# Designing a minibinder for a Streptomyces peptidoglycan-binding protein

Our target was a peptidoglycan-binding domain-containing protein from Streptomyces.

Target sequence: MRPGDRGPQVAELQNRLREIGRWLYSGPSDGDYTDRVAYSVAYYQSYMGVHGDPTGVYGPNTRKLLEAQTSGRDRDHGRGHGRGHR

Starting minibinder: SEEEEEEKEALIQAVQRFLPRLLVSAIKYVRRKLGGERAERKVQRVRKEVPGLLDEAVEDVENAKSKEEAAKAVAKKSALMIKAVEDIVNN

Predicted structure:
């Protein structure tokens, strides 16, 4: 995924970046891969030492580490129907 | 008002571009200084201890009543981060 992309997969990315920290991303999870999102992805890549993906592009190498580090849950997940199932 | 909210959002976005750069620079510094397993243990401590300070900086900016107050909050938390990183490297 890259600048200009839109959709639910981008919203999931935005949620995961915010889960890392507000210092990395505190914008909306609106499904819009903006330059703001690209900056956050680029800094996450440097922060974790990700190689193999273009800077600011959410590729397979960046996704692997981000998904391993985050739950994928957000405040909108489950509509209050949360599951403690591990 | 709407004008104040727009100015605050622009400031938050500027801070959000600055703070990750600062943290990334700290990690690169630790890796260059120590190398190997020592560097990676210290990097893990930085990742554990420092993000909280930076999240506090974002929150302080969101709650600030002026640009001056926000700038002071960022500077203060940045200085605390630098001290924490130096302590981690030296111990």
């Amino acid at each position: 995924m890259r600048p200009g992309d839109r959709g639910p997969q981008v919203a999931e990315l935005q949620n995961r970046l915010r889960e890392i920290g507000r210092w990395l991303y505190s914008g909306p999870s609106d499904g819009d891969y903006t330059d703001r999102v690209a900056y956050s992805v680029a800094y996450y890549q440097s922060y974790m030492g990700v190689h193999g993906d273009p800077t600011g592009v959410y590729g397979p190498n960046t996704r692997k580490l981000l998904e391993a580090q985050t739950s994928g849950r957000d405040r909108d997940h489950g509509r209050g129907h949360g599951r403690g199932h591990r | 008002s709407e004008e104040e909210e727009e100015e605050k959002e622009a400031l938050i976005q500027a801070v959000q571009r600055f703070l990750p750069r600062l943290l990334v620079s700290a990690i690169k510094y630790v890796r260059r200084k120590l190398g190997g397993e020592r560097a990676e243990r210290k990097v893990q401590r930085v990742r554990k201890e420092v993000p909280g300070l930076l999240d506090e900086a974002v929150e302080d900016v969101e709650n600030a009543k002026s640009k001056e107050e926000a700038a002071k909050a960022v500077a203060k938390k940045s200085a605390l981060m630098i001290k924490a990183v130096e302590d981690i490297v030296n111990n």

Every structure and outcome here was a computational prediction, and none came from a binding assay.

## Phenylalanine in place of Ile27

We began with phenylalanine in place of the binder's Ile27, which ranked far lower than the starting design. Isoleucine, on the first helix, had rested against the target's Tyr47. With phenylalanine, no reliable binding arrangement emerged, perhaps because a rigid ring needed more room.

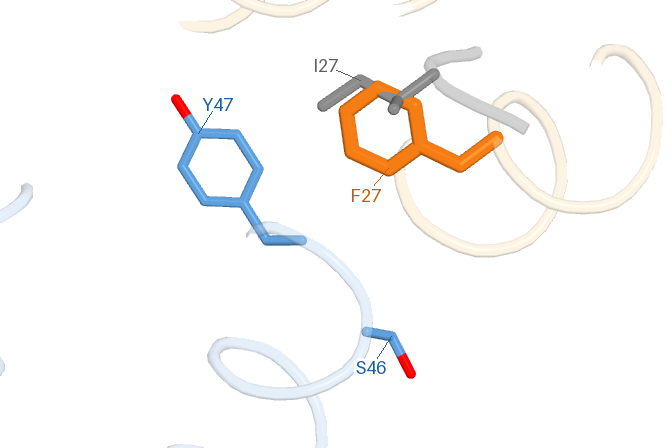
Phenylalanine (orange) in place of Ile27 (gray), with the target's Ser46 and Tyr47 (blue). Dashes in these pictures mark polar contacts in a single prediction; a bond that most other predictions lack is treated as absent in the text.

## Isoleucine in place of Asp55

On the binder's second helix, isoleucine in place of Asp55 ranked far lower. Aspartate had touched the target's Gly21 and hydrogen-bonded to the backbone of Arg22 and Trp23. A hydrocarbon side chain could not supply such bonds, which may explain why the complex could not be modelled with confidence.

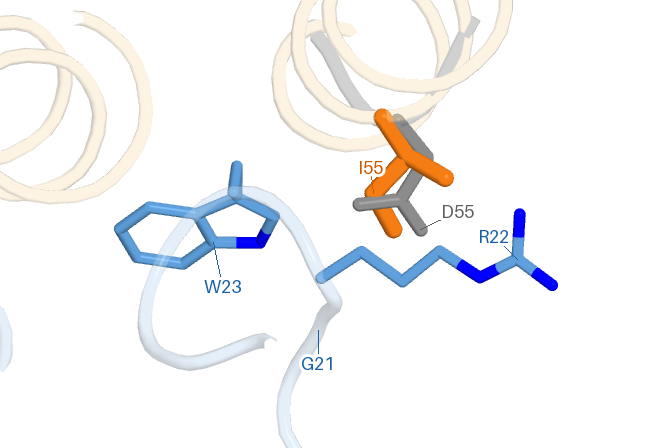
Isoleucine in place of Asp55, overlaid on the earlier pose, with the target's Gly21, Arg22 and Trp23.

## Isoleucine in place of Val24

Isoleucine in place of Val24, on the binder's first helix, ranked far higher and became the running best. Valine had met the target's Ser46 and Tyr47; isoleucine reached Tyr43 as well, and the binder's Arg17 backbone gained a hydrogen bond to that tyrosine. The extra carbon probably filled space along this aromatic surface.

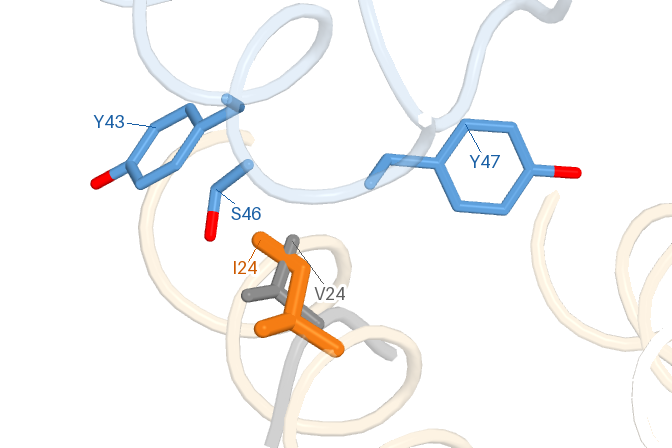
Isoleucine in place of Val24, with the target's Tyr43, Ser46 and Tyr47.

## Valine in place of Ser78

With valine in place of Ser78, on the binder's third helix, the design ranked lower than the running best. Neither residue touched the target consistently, so the contacts offered no explanation.

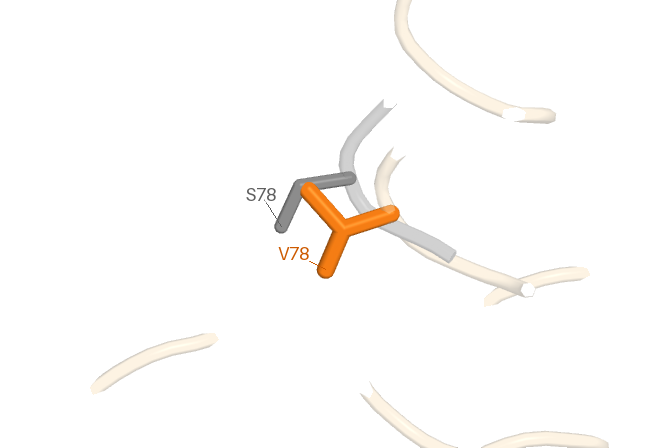
Valine in place of Ser78, with no target residue near enough to draw.

## Leucine in place of Arg17

Back on the binder's first helix, leucine in place of Arg17 ranked far lower. Arginine had lain against the target's Tyr39. Leucine kept that contact and the backbone hydrogen bond to Tyr43, and also nestled against Tyr43. So the contacts did not explain the fall, though arginine's positive charge may have suited the aromatic rings.

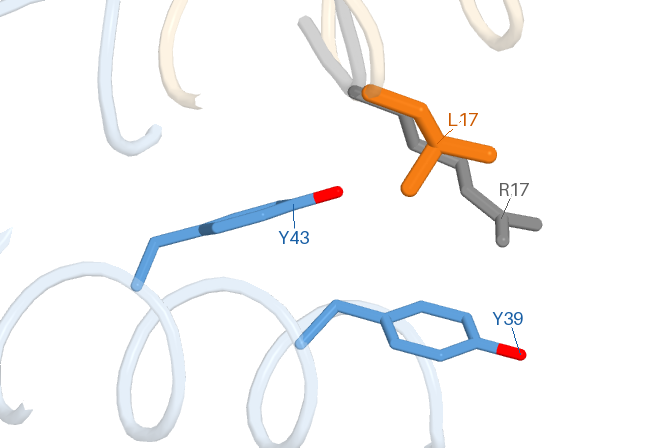
Leucine in place of Arg17, with the target's Tyr39 and Tyr43.

## Glutamate in place of Arg17

Reversing the charge, with glutamate in place of the binder's Arg17, gave a variant that ranked lower. It only grazed the target's Arg36 and Tyr43, losing the Tyr39 contact and the backbone hydrogen bond. Taken with leucine, this suggested a preference for a long, positive side chain.

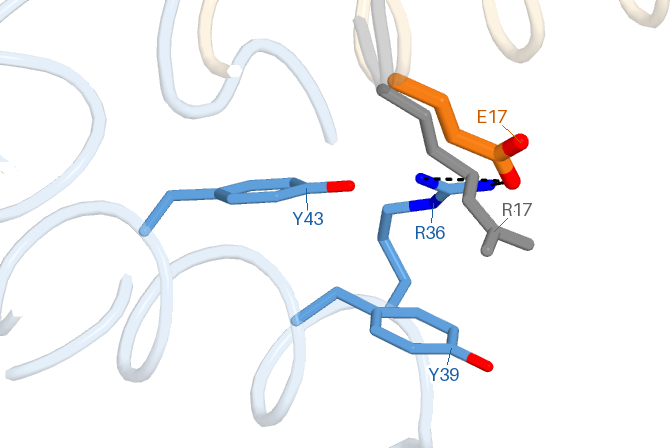
Glutamate in place of Arg17, with the target's Arg36, Tyr39 and Tyr43.

## Aspartate in place of Pro20

Aspartate in place of Pro20, on the binder's first helix, ranked far lower. Proline had sat against the target's Trp23 and Tyr43, whereas the variant's placement was uncertain. Burying a negative charge beside those rings was probably costly.

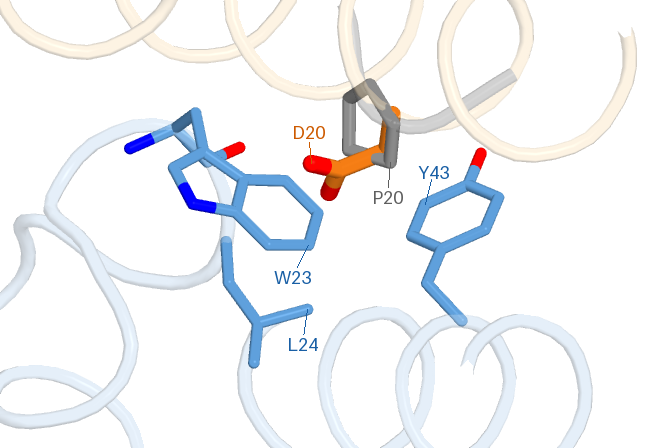
Aspartate in place of Pro20, overlaid on the earlier pose, with the target's Trp23, Leu24 and Tyr43.

## Leucine in place of Val58

When leucine went in place of Val58, on the binder's second helix, the design ranked far lower. Both leaned on the target's Arg22, but the binder's Arg47 lost touch with the target's Met48, as did Asp55 with the target's Gly21. The longer side chain may have nudged the helix out of position.

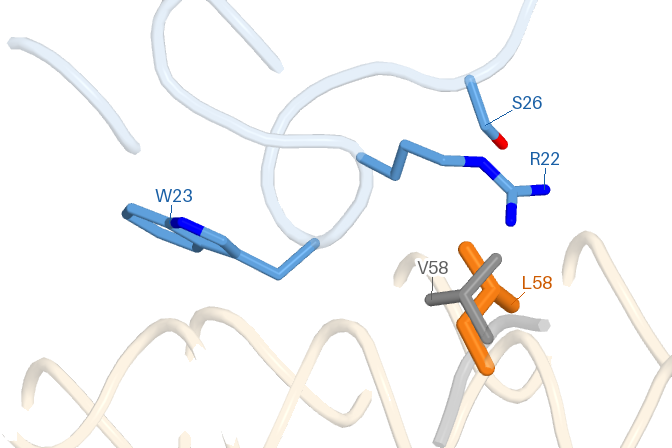
Leucine in place of Val58, with the target's Arg22, Trp23 and Ser26.

## Histidine in place of Gln16

Histidine in place of Gln16, on the binder's first helix, ranked lower. Glutamine had touched the target's Tyr25 and hydrogen-bonded to Ser26 and Arg36. Histidine bonded to Ser26 and the Arg22 backbone, while the binder's Glu9 and Gln13 also let go of Arg36. A flexible amide apparently suited this polar patch better than a ring.

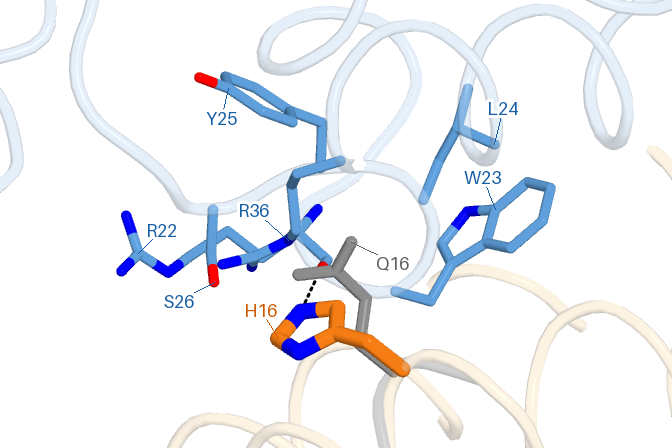
Histidine in place of Gln16, with the old binder overlaid on the new pose and the target's Arg22, Trp23, Ser26 and Arg36 among the residues drawn.

## Tyrosine in place of Ile27

Next came tyrosine in place of the binder's Ile27, and it ranked far lower. Where isoleucine had met the target's Tyr47, tyrosine yielded no dependable model of the complex. As with phenylalanine, an aromatic ring seemed a poor fit.

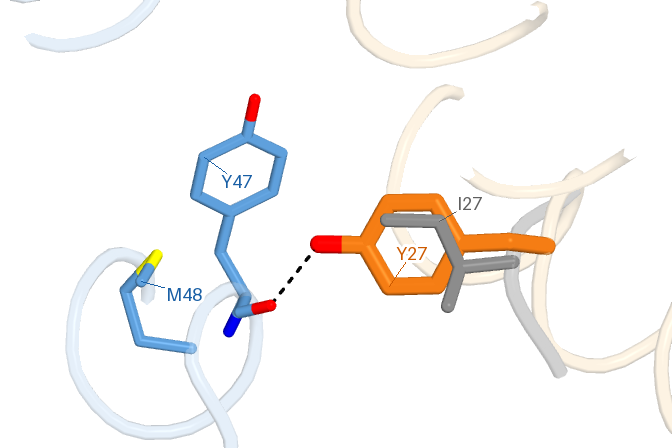
Tyrosine in place of Ile27, with the target's Tyr47 and Met48.

## Alanine in place of Val58

A smaller side chain, alanine in place of the binder's Val58, ranked lower. It still touched the target's Arg22, and the binder's Leu19 picked up the target's Trp23, but the binder's Arg47 parted from the target's Met48. Valine seemed to lie between too little bulk and too much.

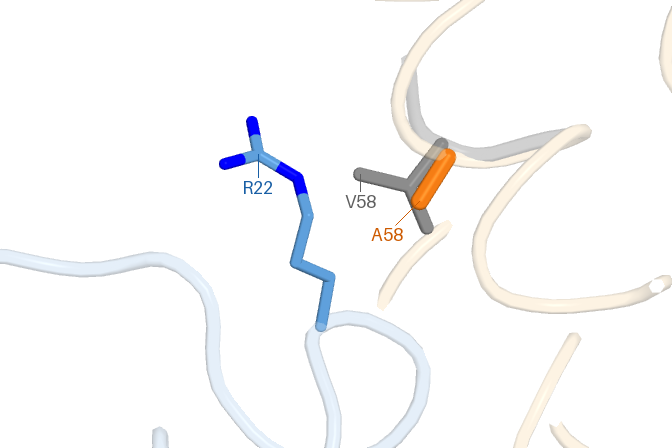
Alanine in place of Val58, with the old binder overlaid on the new pose and the target's Arg22.

## Leucine in place of Pro20

Leucine in place of the binder's Pro20 ranked far lower. It kept the target's Trp23 and Tyr43 and added Leu24. However, the binder's Gln16 lost the target's Tyr25 and Arg36, and the Arg17 backbone lost its hydrogen bond to Tyr43. Leucine may simply have been too large for the space.

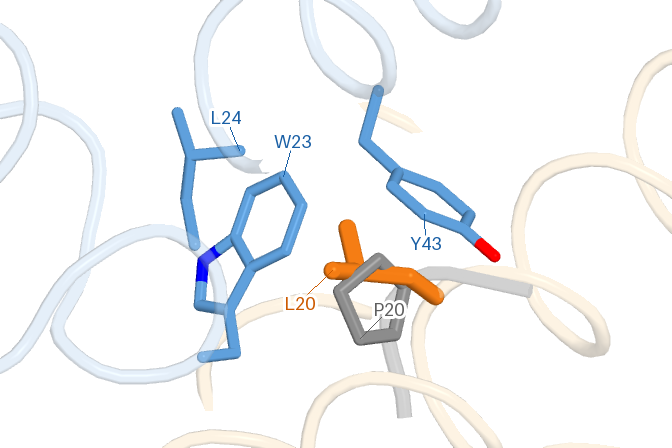
Leucine in place of Pro20, with the target's Trp23, Leu24 and Tyr43.

## Arginine in place of Ala14

Arginine in place of Ala14, on the binder's first helix, ranked higher and joined Ile24 in the running best. Neither alanine nor arginine made lasting contact with the target, so the interface left this gain unexplained.

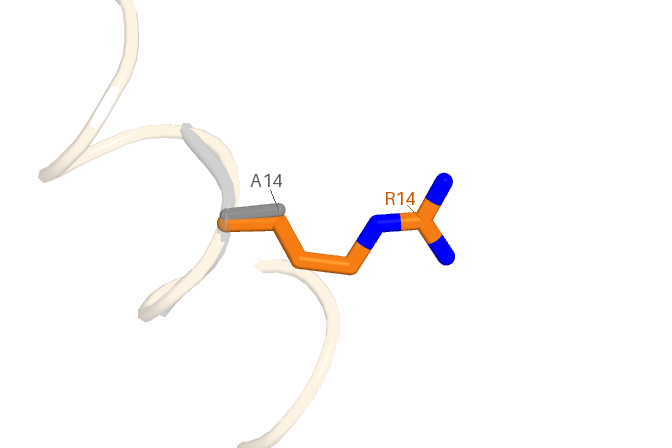
Arginine in place of Ala14, with the old binder overlaid on the new pose and no target residue near enough to draw.

## Proline in place of Glu62

With proline in place of Glu62, on the binder's second helix, the variant ranked far lower. Glutamate's original salt bridge to the target's Arg22 was already absent from the running best, and proline held no stable contact either. The binder's Gln16 shifted its backbone partners from the target's Arg22 to Leu24 and Ser26. Lacking an amide hydrogen, proline may have disturbed the helix.

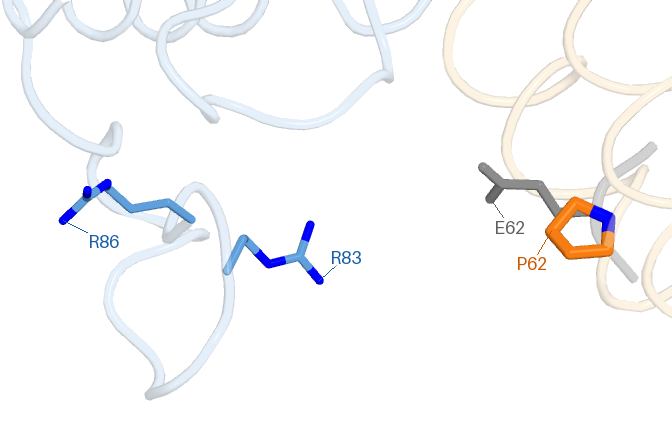
Proline in place of Glu62, with the target's Arg83 and Arg86.

## Tryptophan in place of Val58

Tryptophan in place of the binder's Val58 ranked far lower. It reached beyond the target's Arg22 to Ser26, but the binder's Gln16 lost the target's Tyr25 and its bond to the Arg22 backbone. Again, extra bulk seemed to crowd this loop.

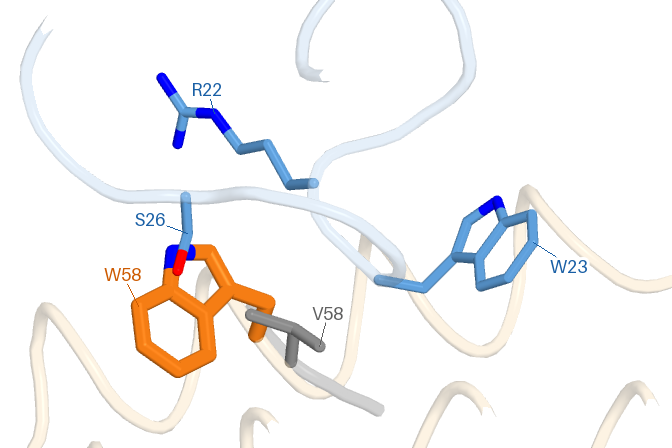
Tryptophan in place of Val58, with the target's Arg22, Trp23 and Ser26.

## Glutamate in place of Asp55

Even a conservative replacement, glutamate in place of the binder's Asp55, ranked far lower. It kept aspartate's contacts and added a salt bridge to the target's Arg22, while the binder's Gln16 traded the Arg22 backbone for the target's Leu24 and Ser40. Those contacts did not readily explain the drop; perhaps only the shorter acid held the loop at a comfortable distance.

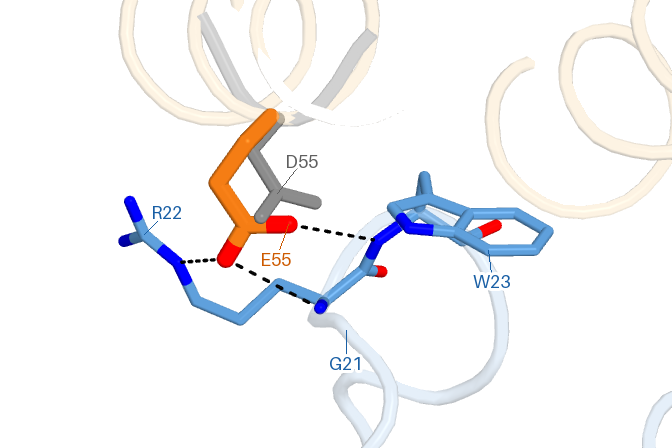
Glutamate in place of Asp55, with the target's Gly21, Arg22 and Trp23.

## Alanine in place of Pro20

Alanine in place of the binder's Pro20 ranked higher and was carried into the running best. It kept the target's Trp23 and Tyr43, and the binder's Gln16 gained contact with Trp23. Notice that the Gln16 and Arg17 contacts lost with leucine vanished here too, so those losses alone could not explain leucine's fall. Alanine probably combined a small, nonpolar shape with a more regular helix.

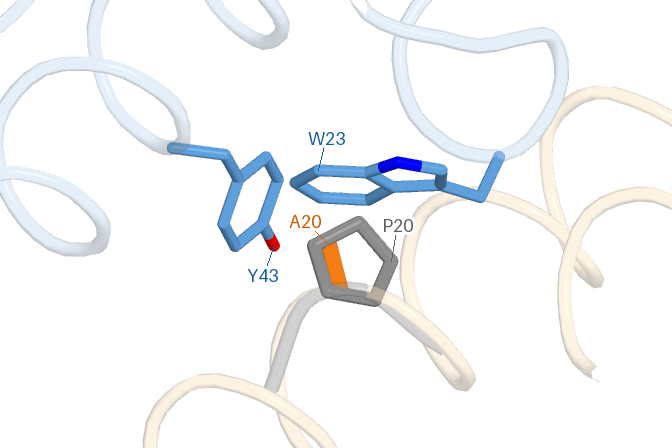
Alanine in place of Pro20, with the target's Trp23 and Tyr43.

## Glutamate in place of Gln13

Glutamate in place of Gln13, on the binder's first helix, ranked about level with the running best and was not kept. It preserved glutamine's contact with the target's Arg36 and added a salt bridge, while the binder's Pro51 touched the target's Trp23. With the binder's Glu9 already paired to Arg36, another acid may have had little to offer.

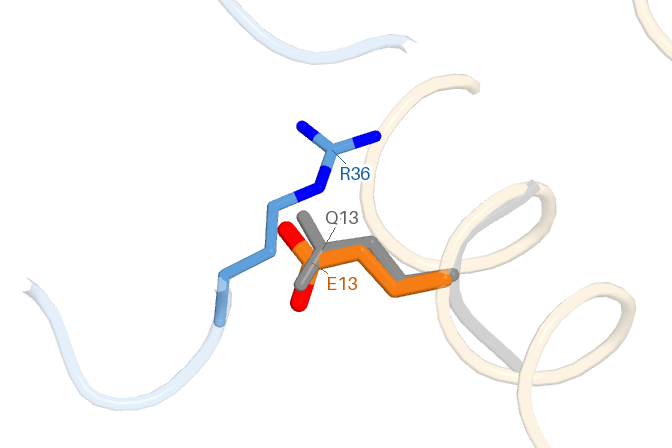
Glutamate in place of Gln13, with the target's Arg36.

## The final design and what the target wanted

The best design carried Arg14, Ala20 and Ile24. It ranked far higher than the start, and its interface was predicted with confidence.

Final sequence: SEEEEEEKEALIQRVQRFLARLLISAIKYVRRKLGGERAERKVQRVRKEVPGLLDEAVEDVENAKSKEEAAKAVAKKSALMIKAVEDIVNN

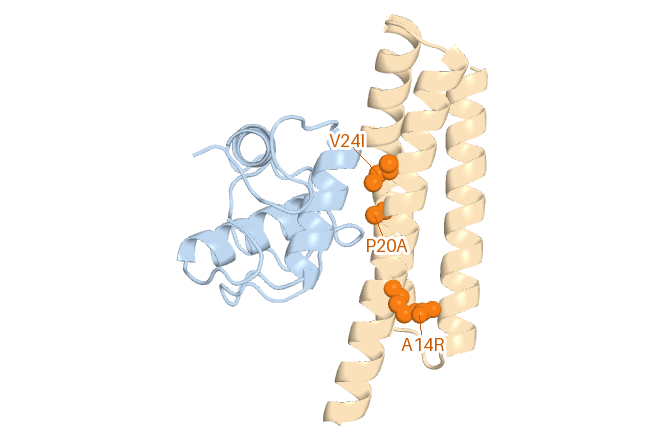
The final complex, with the target pale blue, the binder pale orange and the changed side chains as orange spheres.

So what did the predictions favor? Against the target's Trp23, Tyr43 and Tyr47, they favored closely fitted nonpolar side chains on the binder: small alanine at 20 and isoleucine at 24 and 27. Leu23 and Leu54 of the binder also met this surface but went untested.

Along the target's loop from Gly21 to Ser26, the predictions preferred the binder's short Asp55 for backbone hydrogen bonds, flexible Gln16 and medium-sized Val58. The binder's Glu59 and Glu9 formed salt bridges with the target's Arg22 and Arg36, respectively. Arginine was favored at binder position 17, beside the target's tyrosines, and at 14, for reasons unclear.

The replacements to avoid, by these predictions, were aromatic rings at 27, bulk or negative charge at 20, a size change at 58, a longer or nonpolar residue at 55, and proline at 62. Added contacts, even salt bridges, did not guarantee a higher rank; fit appeared to matter more.